Mutating a minibinder against a cyanobacterial DUF3846 protein

The target was a DUF3846 domain-containing protein from Cyanobacteriota, and the sequence used may represent just one domain of it. Its binding site consisted of a strand at the C-terminal end of that sequence and a neighbouring, largely hydrophobic surface flanked by arginines.

Target sequence: MLYALINSTGIHRLEVEEKLELADLQNRVGIAGEPAFIEYVRNQFPEPAIDLICDEEFLYKELPLTCITRRSIALGGQVIATACTDDGETIGLTEAQFQLVATNLIIASRI

Starting minibinder, 63 residues: SEWVIQFYNPEEDADLLDRMLKEKNPALMALLKEMGVSEEDFLKELEKNKAEGSSTMEFVGQN

This is the structural model for those sequences.
Amino acid sequence: MLYALINSTGIHRLEVEEKLELADLQNRVGIAGEPAFIEYVRNQFPEPAIDLICDEEFLYKELPLTCITRRSIALGGQVIATACTDDGETIGLTEAQFQLVATNLIIASRI
Amino acid sequence: SEWVIQFYNPEEDADLLDRMLKEKNPALMALLKEMGVSEEDFLKELEKNKAEGSSTMEFVGQN
Repeated sequence: MLYALINSTGIHRLEVEEKLELADLQNRVGIAGEPAFIEYVRNQFPEPAIDLICDEEFLYKELPLTCITRRSIALGGQVIATACTDDGETIGLTEAQFQLVATNLIIASRI
Repeated sequence: SEWVIQFYNPEEDADLLDRMLKEKNPALMALLKEMGVSEEDFLKELEKNKAEGSSTMEFVGQN
């Protein structure tokens, strides 16, 4: 299963054998081993099935900004891009969907 | 520290940033504050990027 992981070092391919469940998403978006409540940010790409997932409290936690979407939404911390089925299930990206994510975000990274 | 703003669609992404800067978009303002870069300096780099068609802009926030 393919996901996009956006963090302070850029955008990365996240390849896992099994789809990420809610608890997995919360753990990966979380900080210092503390799972986070997540927010789904929808409709940021030319393909509506693609969602961005972030810590819903990233502003209050003052997490570093990592990306800006074409709809002028800024996200901070660890951000995960996923696909969504017609049934609302979170699944992995196709390669084409990954390329849409990678080419439709402005990435802010630190060296 | 150095900062890199990366876009894979230079023309479209530069236009977006230009609009966000003109509108004083809160997300962009927060990013500039975090970077330690003034609006004037960001606009200069953005205009240079538009002229060159670069997919990256680099900034030095502390040096």

All structures and binding changes described here were computed, and none was measured in an experiment.

In the starting model, the binder's first strand paired with the target's terminal strand, with backbone hydrogen bonds joining binder E2, V4 and Q6 to target I111, S109 and I107. The binder's first helix lay across target I68, R70, S72 and I106, while its second reached P64, L65, A74, A108 and R110. Each step made one mutation in the reference, meaning the best design so far, and a mutation was carried forward only if it improved predicted binding.

The first step changed I to W at position 5, and the variant's predicted interaction lost strength against the reference. In the binder's first strand, I5 had rested on target A108. Tryptophan kept that contact and also reached target I68, and binder L16 gained target S72, but binder L31 lost its contact with A108. The large ring may have crowded the place where strand and helices met the target.

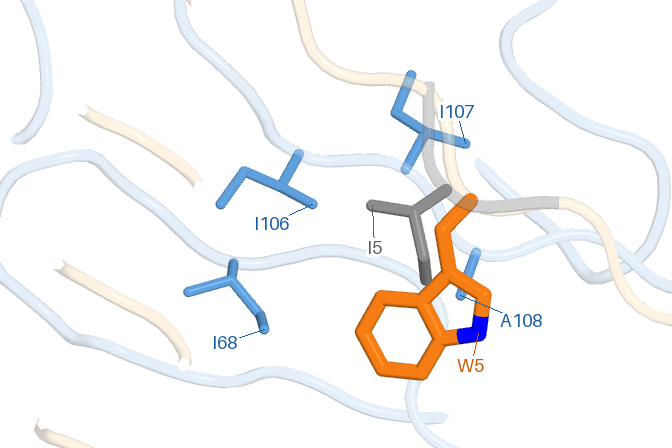
I to W at position 5, with the old side chain in gray, the new one in orange, and target I68, I106, I107 and A108 in blue. These views use one predicted model apiece and draw its polar contacts as dashes; only those that persist from model to model count as bonds in the text.

Changing I to V at position 5 was expected to leave affinity for the target intact. The shorter valine gave up the packing on target A108 and only grazed I106 and I107. This position seemed to tolerate a small loss of volume better than a large gain. Isoleucine stayed.

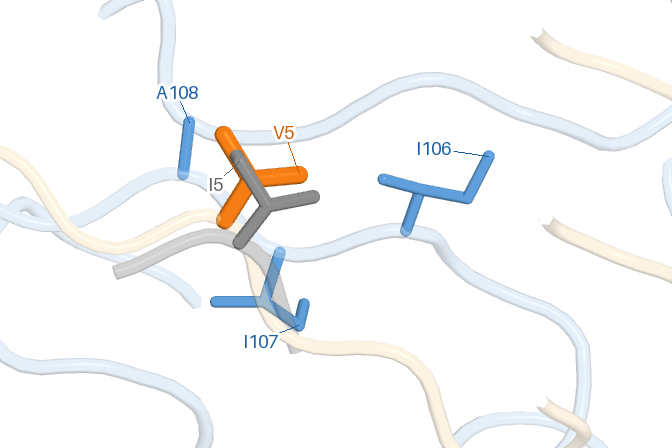
I to V at position 5, beside target I106, I107 and A108.

When the binder took on L to F at position 31, the result was no change in predicted binding. From the second helix, phenylalanine touched target L65 and A108 as leucine had, while binder I5 lost its contact with A108. The extra bulk brought no new partner, and the mutation was set aside.

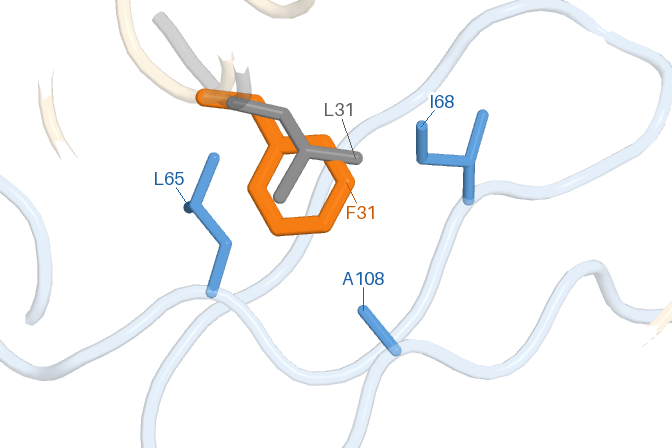
L to F at position 31, with target L65, I68 and A108.

Carrying L to V at position 16, the binder formed a modelled interaction that matched that of the reference. Leucine in the first helix had leaned on target R70. Valine did so too and also met target I106, but the added contact brought no evident benefit.

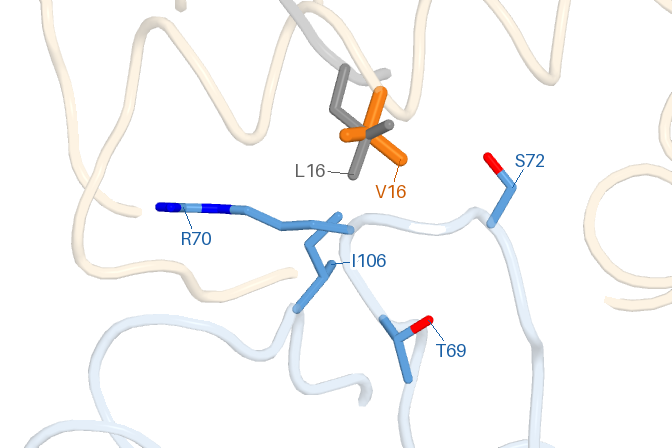
L to V at position 16, near target T69, R70, S72 and I106.

The mutant with L to Y at position 17 was predicted to bind less avidly than the reference. Either side chain at this first-helix position lay against target I106. With tyrosine, binder M20 came away from target S72, although binder S1 gained a hydrogen bond to target R110. One possible reading was that the larger, more polar side chain disturbed the seating of the helix.

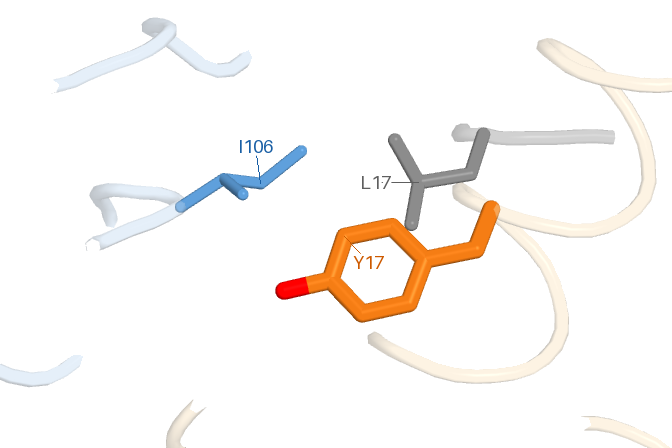
L to Y at position 17, next to target I106.

What L to Y at position 16 did, basically, was leave predicted binding as it was. Tyrosine kept the packing on target R70, added I106, and hydrogen-bonded to S72 and the backbone of T69 and R70. Binder W3, N25 and L31 also gained contacts, with target A108, S72 and I68 respectively. However, binder F7 and D13 parted from target I106, and binder M20 from target I68. Gains and losses apparently cancelled, and the starting design remained the reference.

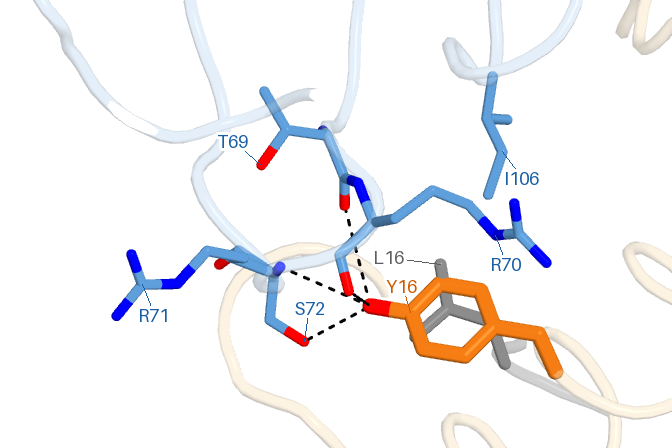
L to Y at position 16, among target T69, R70, R71, S72 and I106.

With E to R at position 34, the computed interaction lost strength against the reference. Glutamate in the second helix had touched target P64 and formed a salt bridge with target R110. Arginine still touched P64 and made a hydrogen bond to the backbone of target L63, but the bridge was gone, as was the contact of binder I5 with target A108. Placing a positive charge near R110 plausibly contributed to the loss.

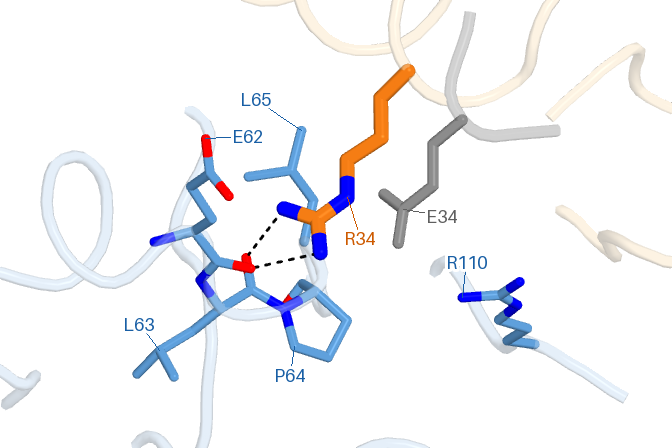
E to R at position 34, with target L63, P64, L65 and R110.

Changing L to K at position 17 was expected to lower affinity for the target. Leucine's contact with target I106 disappeared, and lysine found no lasting partner. Binder Y8 picked up target R70, N104 and L105, but other pairs separated: binder I5 lost target A108, binder N9 its hydrogen bond to target T103, and binder E12 its salt bridge with R70. A charge in this hydrophobic setting may have shifted the whole binder.

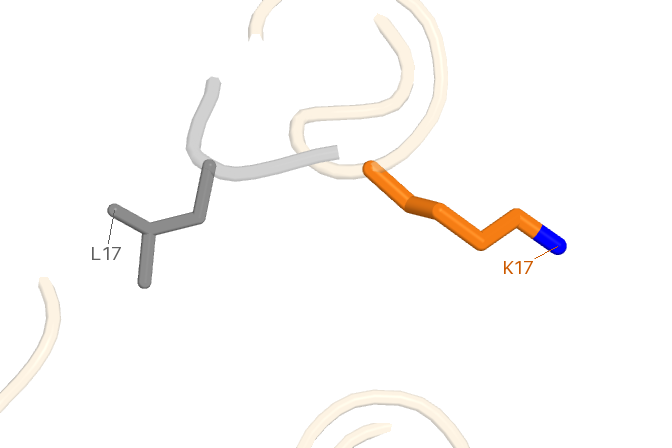
L to K at position 17, with the old binder laid onto the new pose and no target residue close enough to draw.

When the binder instead took on L to A at position 17, predicted binding did not change. Alanine also failed to hold target I106, while binder W3 gained a contact with target A108. Leucine's contact therefore looked dispensable, which suggested that tyrosine and lysine had suffered for the bulk or charge they introduced. The reference kept leucine.

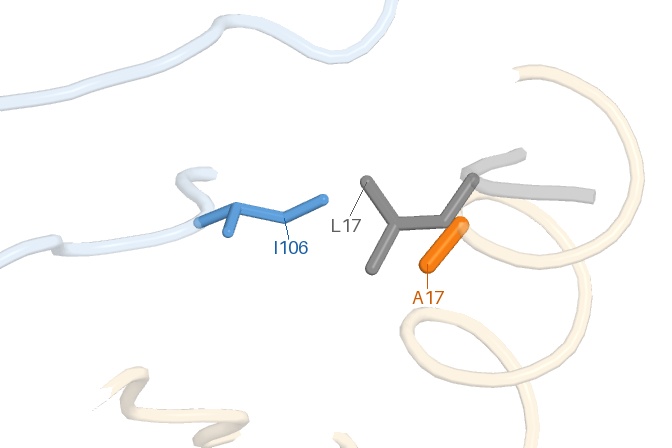
L to A at position 17, beside target I106.

Carrying A to Y at position 30, the binder formed an interaction computed to equal that of the reference. Alanine in the second helix had only brushed target L65, whereas tyrosine settled against it. Covering more of that leucine did not by itself appear useful.

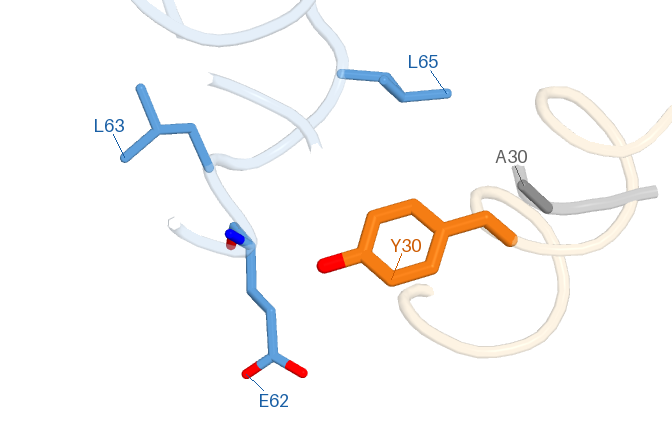
A to Y at position 30, near target E62, L63 and L65.

The mutant with E to Q at position 34 was predicted to bind more avidly than the reference. Glutamine gave up the salt bridge with target R110, but packed against L65 as well as P64 and hydrogen-bonded to the backbone of L63 and L65. Binder S1 also gained a hydrogen bond to R110. Unlike glutamate, an amide can donate hydrogen bonds, and it does so without arginine's positive charge, which probably suited this target loop. The variant became the new reference.

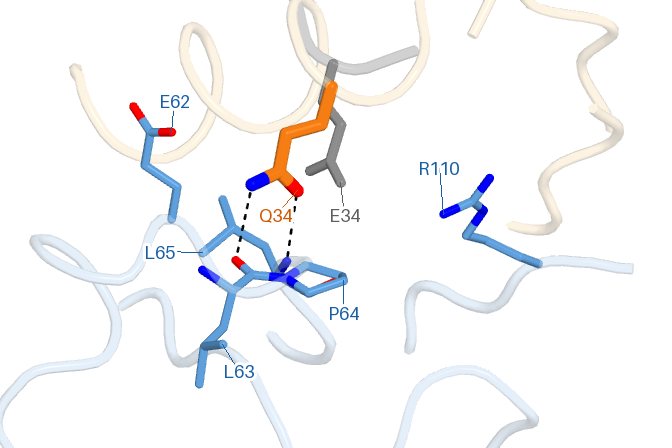
E to Q at position 34, with target L63, P64, L65 and R110.

On that background, V to K at position 4 essentially left predicted binding as it was. Lysine preserved valine's backbone hydrogen bond with target S109 and its packing on I111, which binder E58 now also touched. Strands pair through their main chains, a likely reason why such different side chains served equally well.

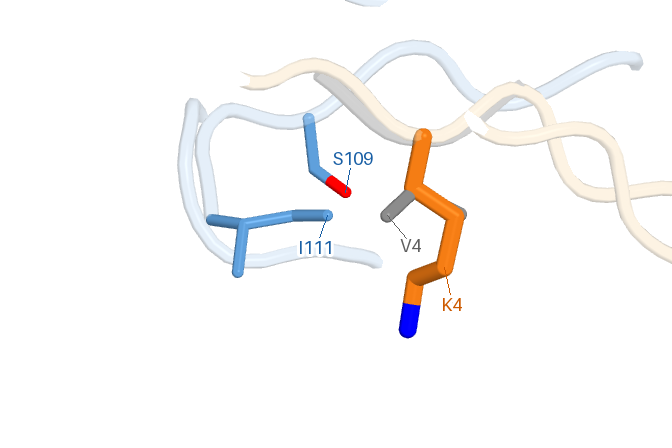
V to K at position 4, alongside target S109 and I111.

With E to D at position 2, the modelled interaction kept the strength of the reference. Both acids lay against target I111 and shared a backbone hydrogen bond with it, so shortening the side chain left this end of the strand pairing in place.

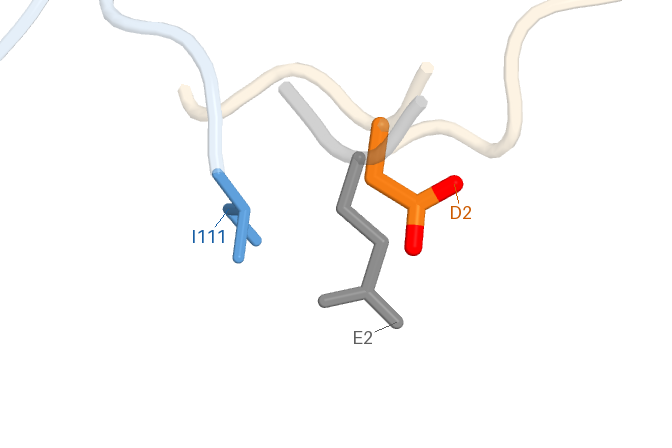
E to D at position 2, next to target I111.

Changing L to K at position 43 was expected to leave affinity intact. The residue sat in the binder's third helix, where neither side chain made a lasting contact with the target. The new charge presumably lay too far from the interface to matter, and it was not kept.

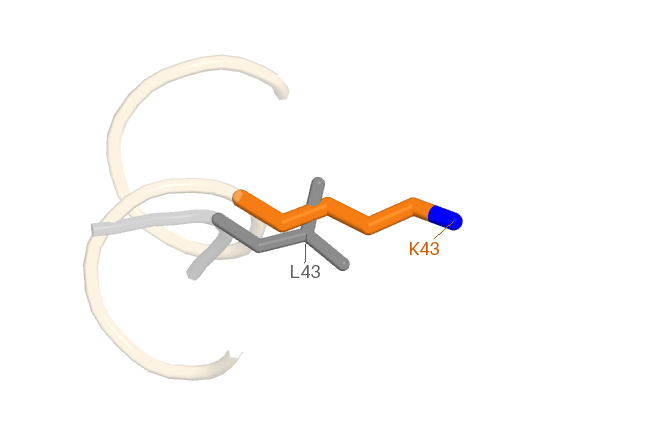
L to K at position 43, with no target residue near enough to draw.

When the binder took on E to H at position 58, the result was an improvement in predicted binding. Neither residue engaged the target steadily from this position in the second strand, and the only contact change was the loss of the hydrogen bond between binder S1 and target R110. The contacts did not explain the gain. H58 joined Q34 in the new reference.

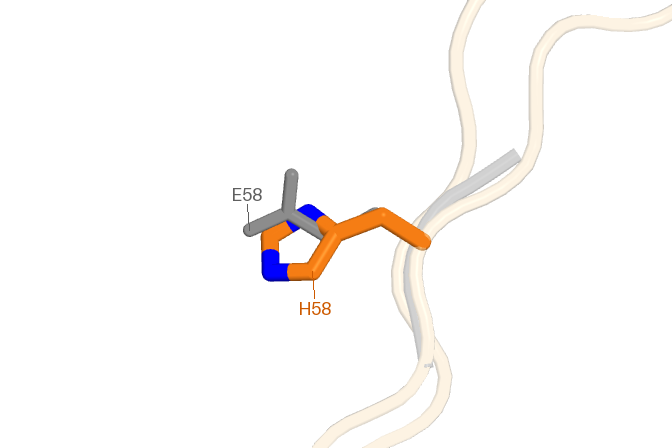
E to H at position 58, with no target residue within drawing range.

Carrying E to Y at position 12, the binder formed a predicted interaction that matched that of the reference. Glutamate in the first helix had both packed against target R70 and formed a salt bridge with it. Tyrosine retained only the packing. An aromatic ring can sit favorably against arginine, which may have made up for the missing charge.

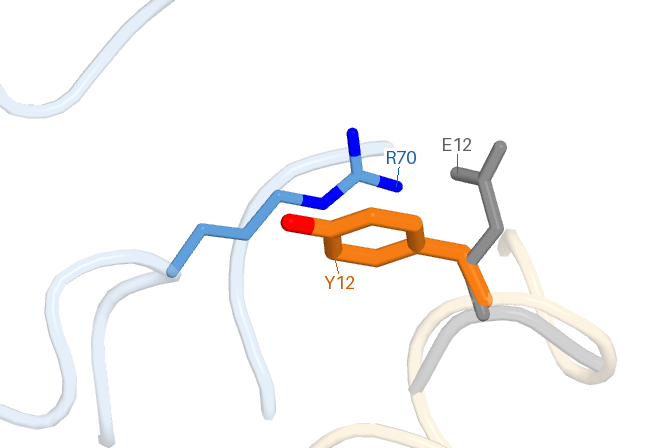
E to Y at position 12, beside target R70.

The mutant with D to F at position 13 was expected to bind just as the reference did. Aspartate had formed a salt bridge with target R70 and touched I106. Phenylalanine spread over target R70, N104, L105 and I106, while binder N9 lost its hydrogen bond to the backbone of target T103. Broader packing seemed to balance the lost polar contacts, and aspartate stayed.

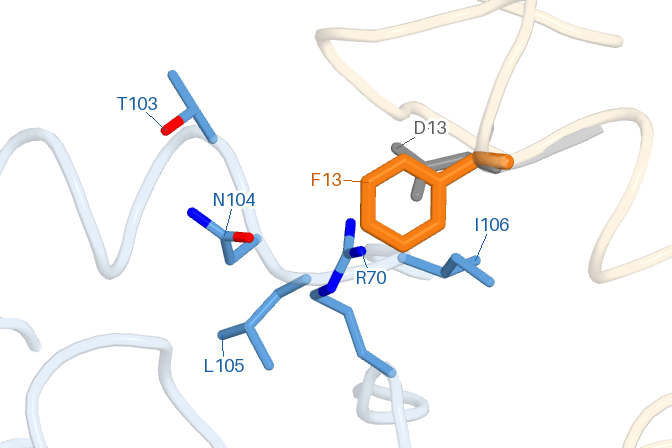
D to F at position 13, among target R70, T103, N104, L105 and I106.

What Y to F at position 8 did was leave computed binding where it stood. In the loop after the binder's first strand, both rings rested on target A102 and T103. The tyrosine hydroxyl apparently contributed little, and the reference was unchanged.

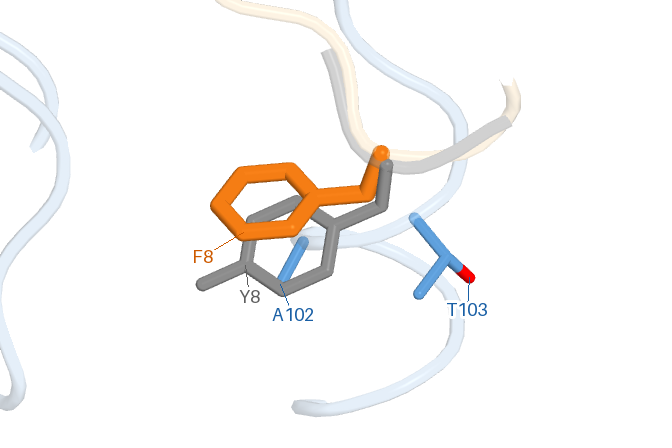
Y to F at position 8, near target A102 and T103.

With Y to G at position 8, the predicted interaction gained a great deal of strength over the reference. The ring's contacts with target A102 and T103 vanished, as did the hydrogen bond from binder N9 to T103. In their place, glycine formed a backbone-to-backbone hydrogen bond with target L105, and binder A27 gained target I73. Being small and flexible, glycine probably let the main chain approach and extend the strand pairing in a way that neither ring allowed. The mutation was kept.

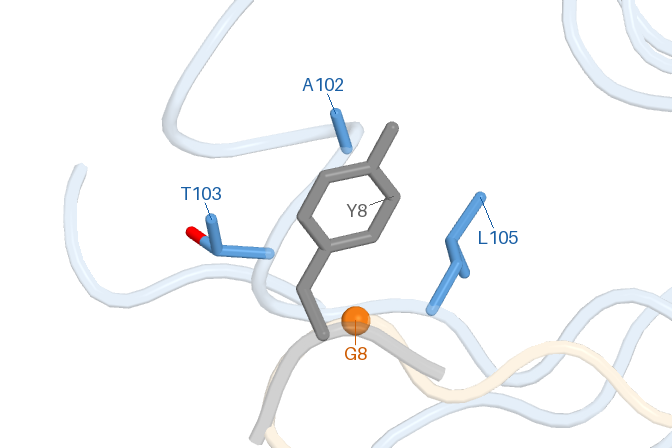
Y to G at position 8, with target A102, T103 and L105.

The best design of the series thus combined E to Q at position 34, E to H at position 58 and Y to G at position 8. It was predicted to bind far better than the starting design, and its interface was modelled with confidence.

Final sequence: SEWVIQFGNPEEDADLLDRMLKEKNPALMALLKQMGVSEEDFLKELEKNKAEGSSTMHFVGQN

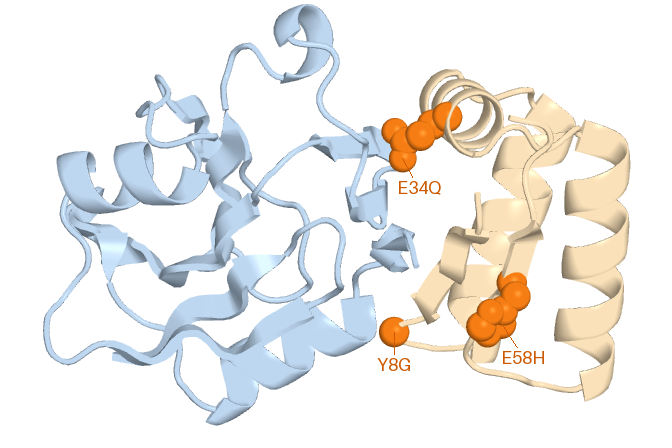
The whole final complex, with the target in pale blue, the binder in pale orange and the side chains that differ from the start as orange spheres.

Against this target, the predictions favored a binder that paired its backbone along the terminal strand, with binder positions 2, 4, 6 and 8 bonded to target I111, S109, I107 and L105. Glycine was strongly preferred to an aromatic ring at position 8, whereas positions 2 and 4 accepted the alternatives tried. At binder position 34, a neutral amide able to bond to the target backbone around L65 did better than either charged residue. Histidine was favored over glutamate at position 58, for no evident structural reason.

The rest of the modelled interface relied largely on hydrophobic packing by binder W3, I5, L16, L17, M20, A27 and L31, with the acids E12 and D13 facing target R70. An aromatic residue could replace either acid, though without benefit, and smaller hydrophobic residues were tolerated at positions 5, 16 and 17. Larger side chains at 16, 30 and 31 offered no advantage. The predictions argued against tryptophan at position 5, tyrosine or lysine at 17 and arginine at 34, and overall they favored hydrogen bonding to the target's backbone over added bulk.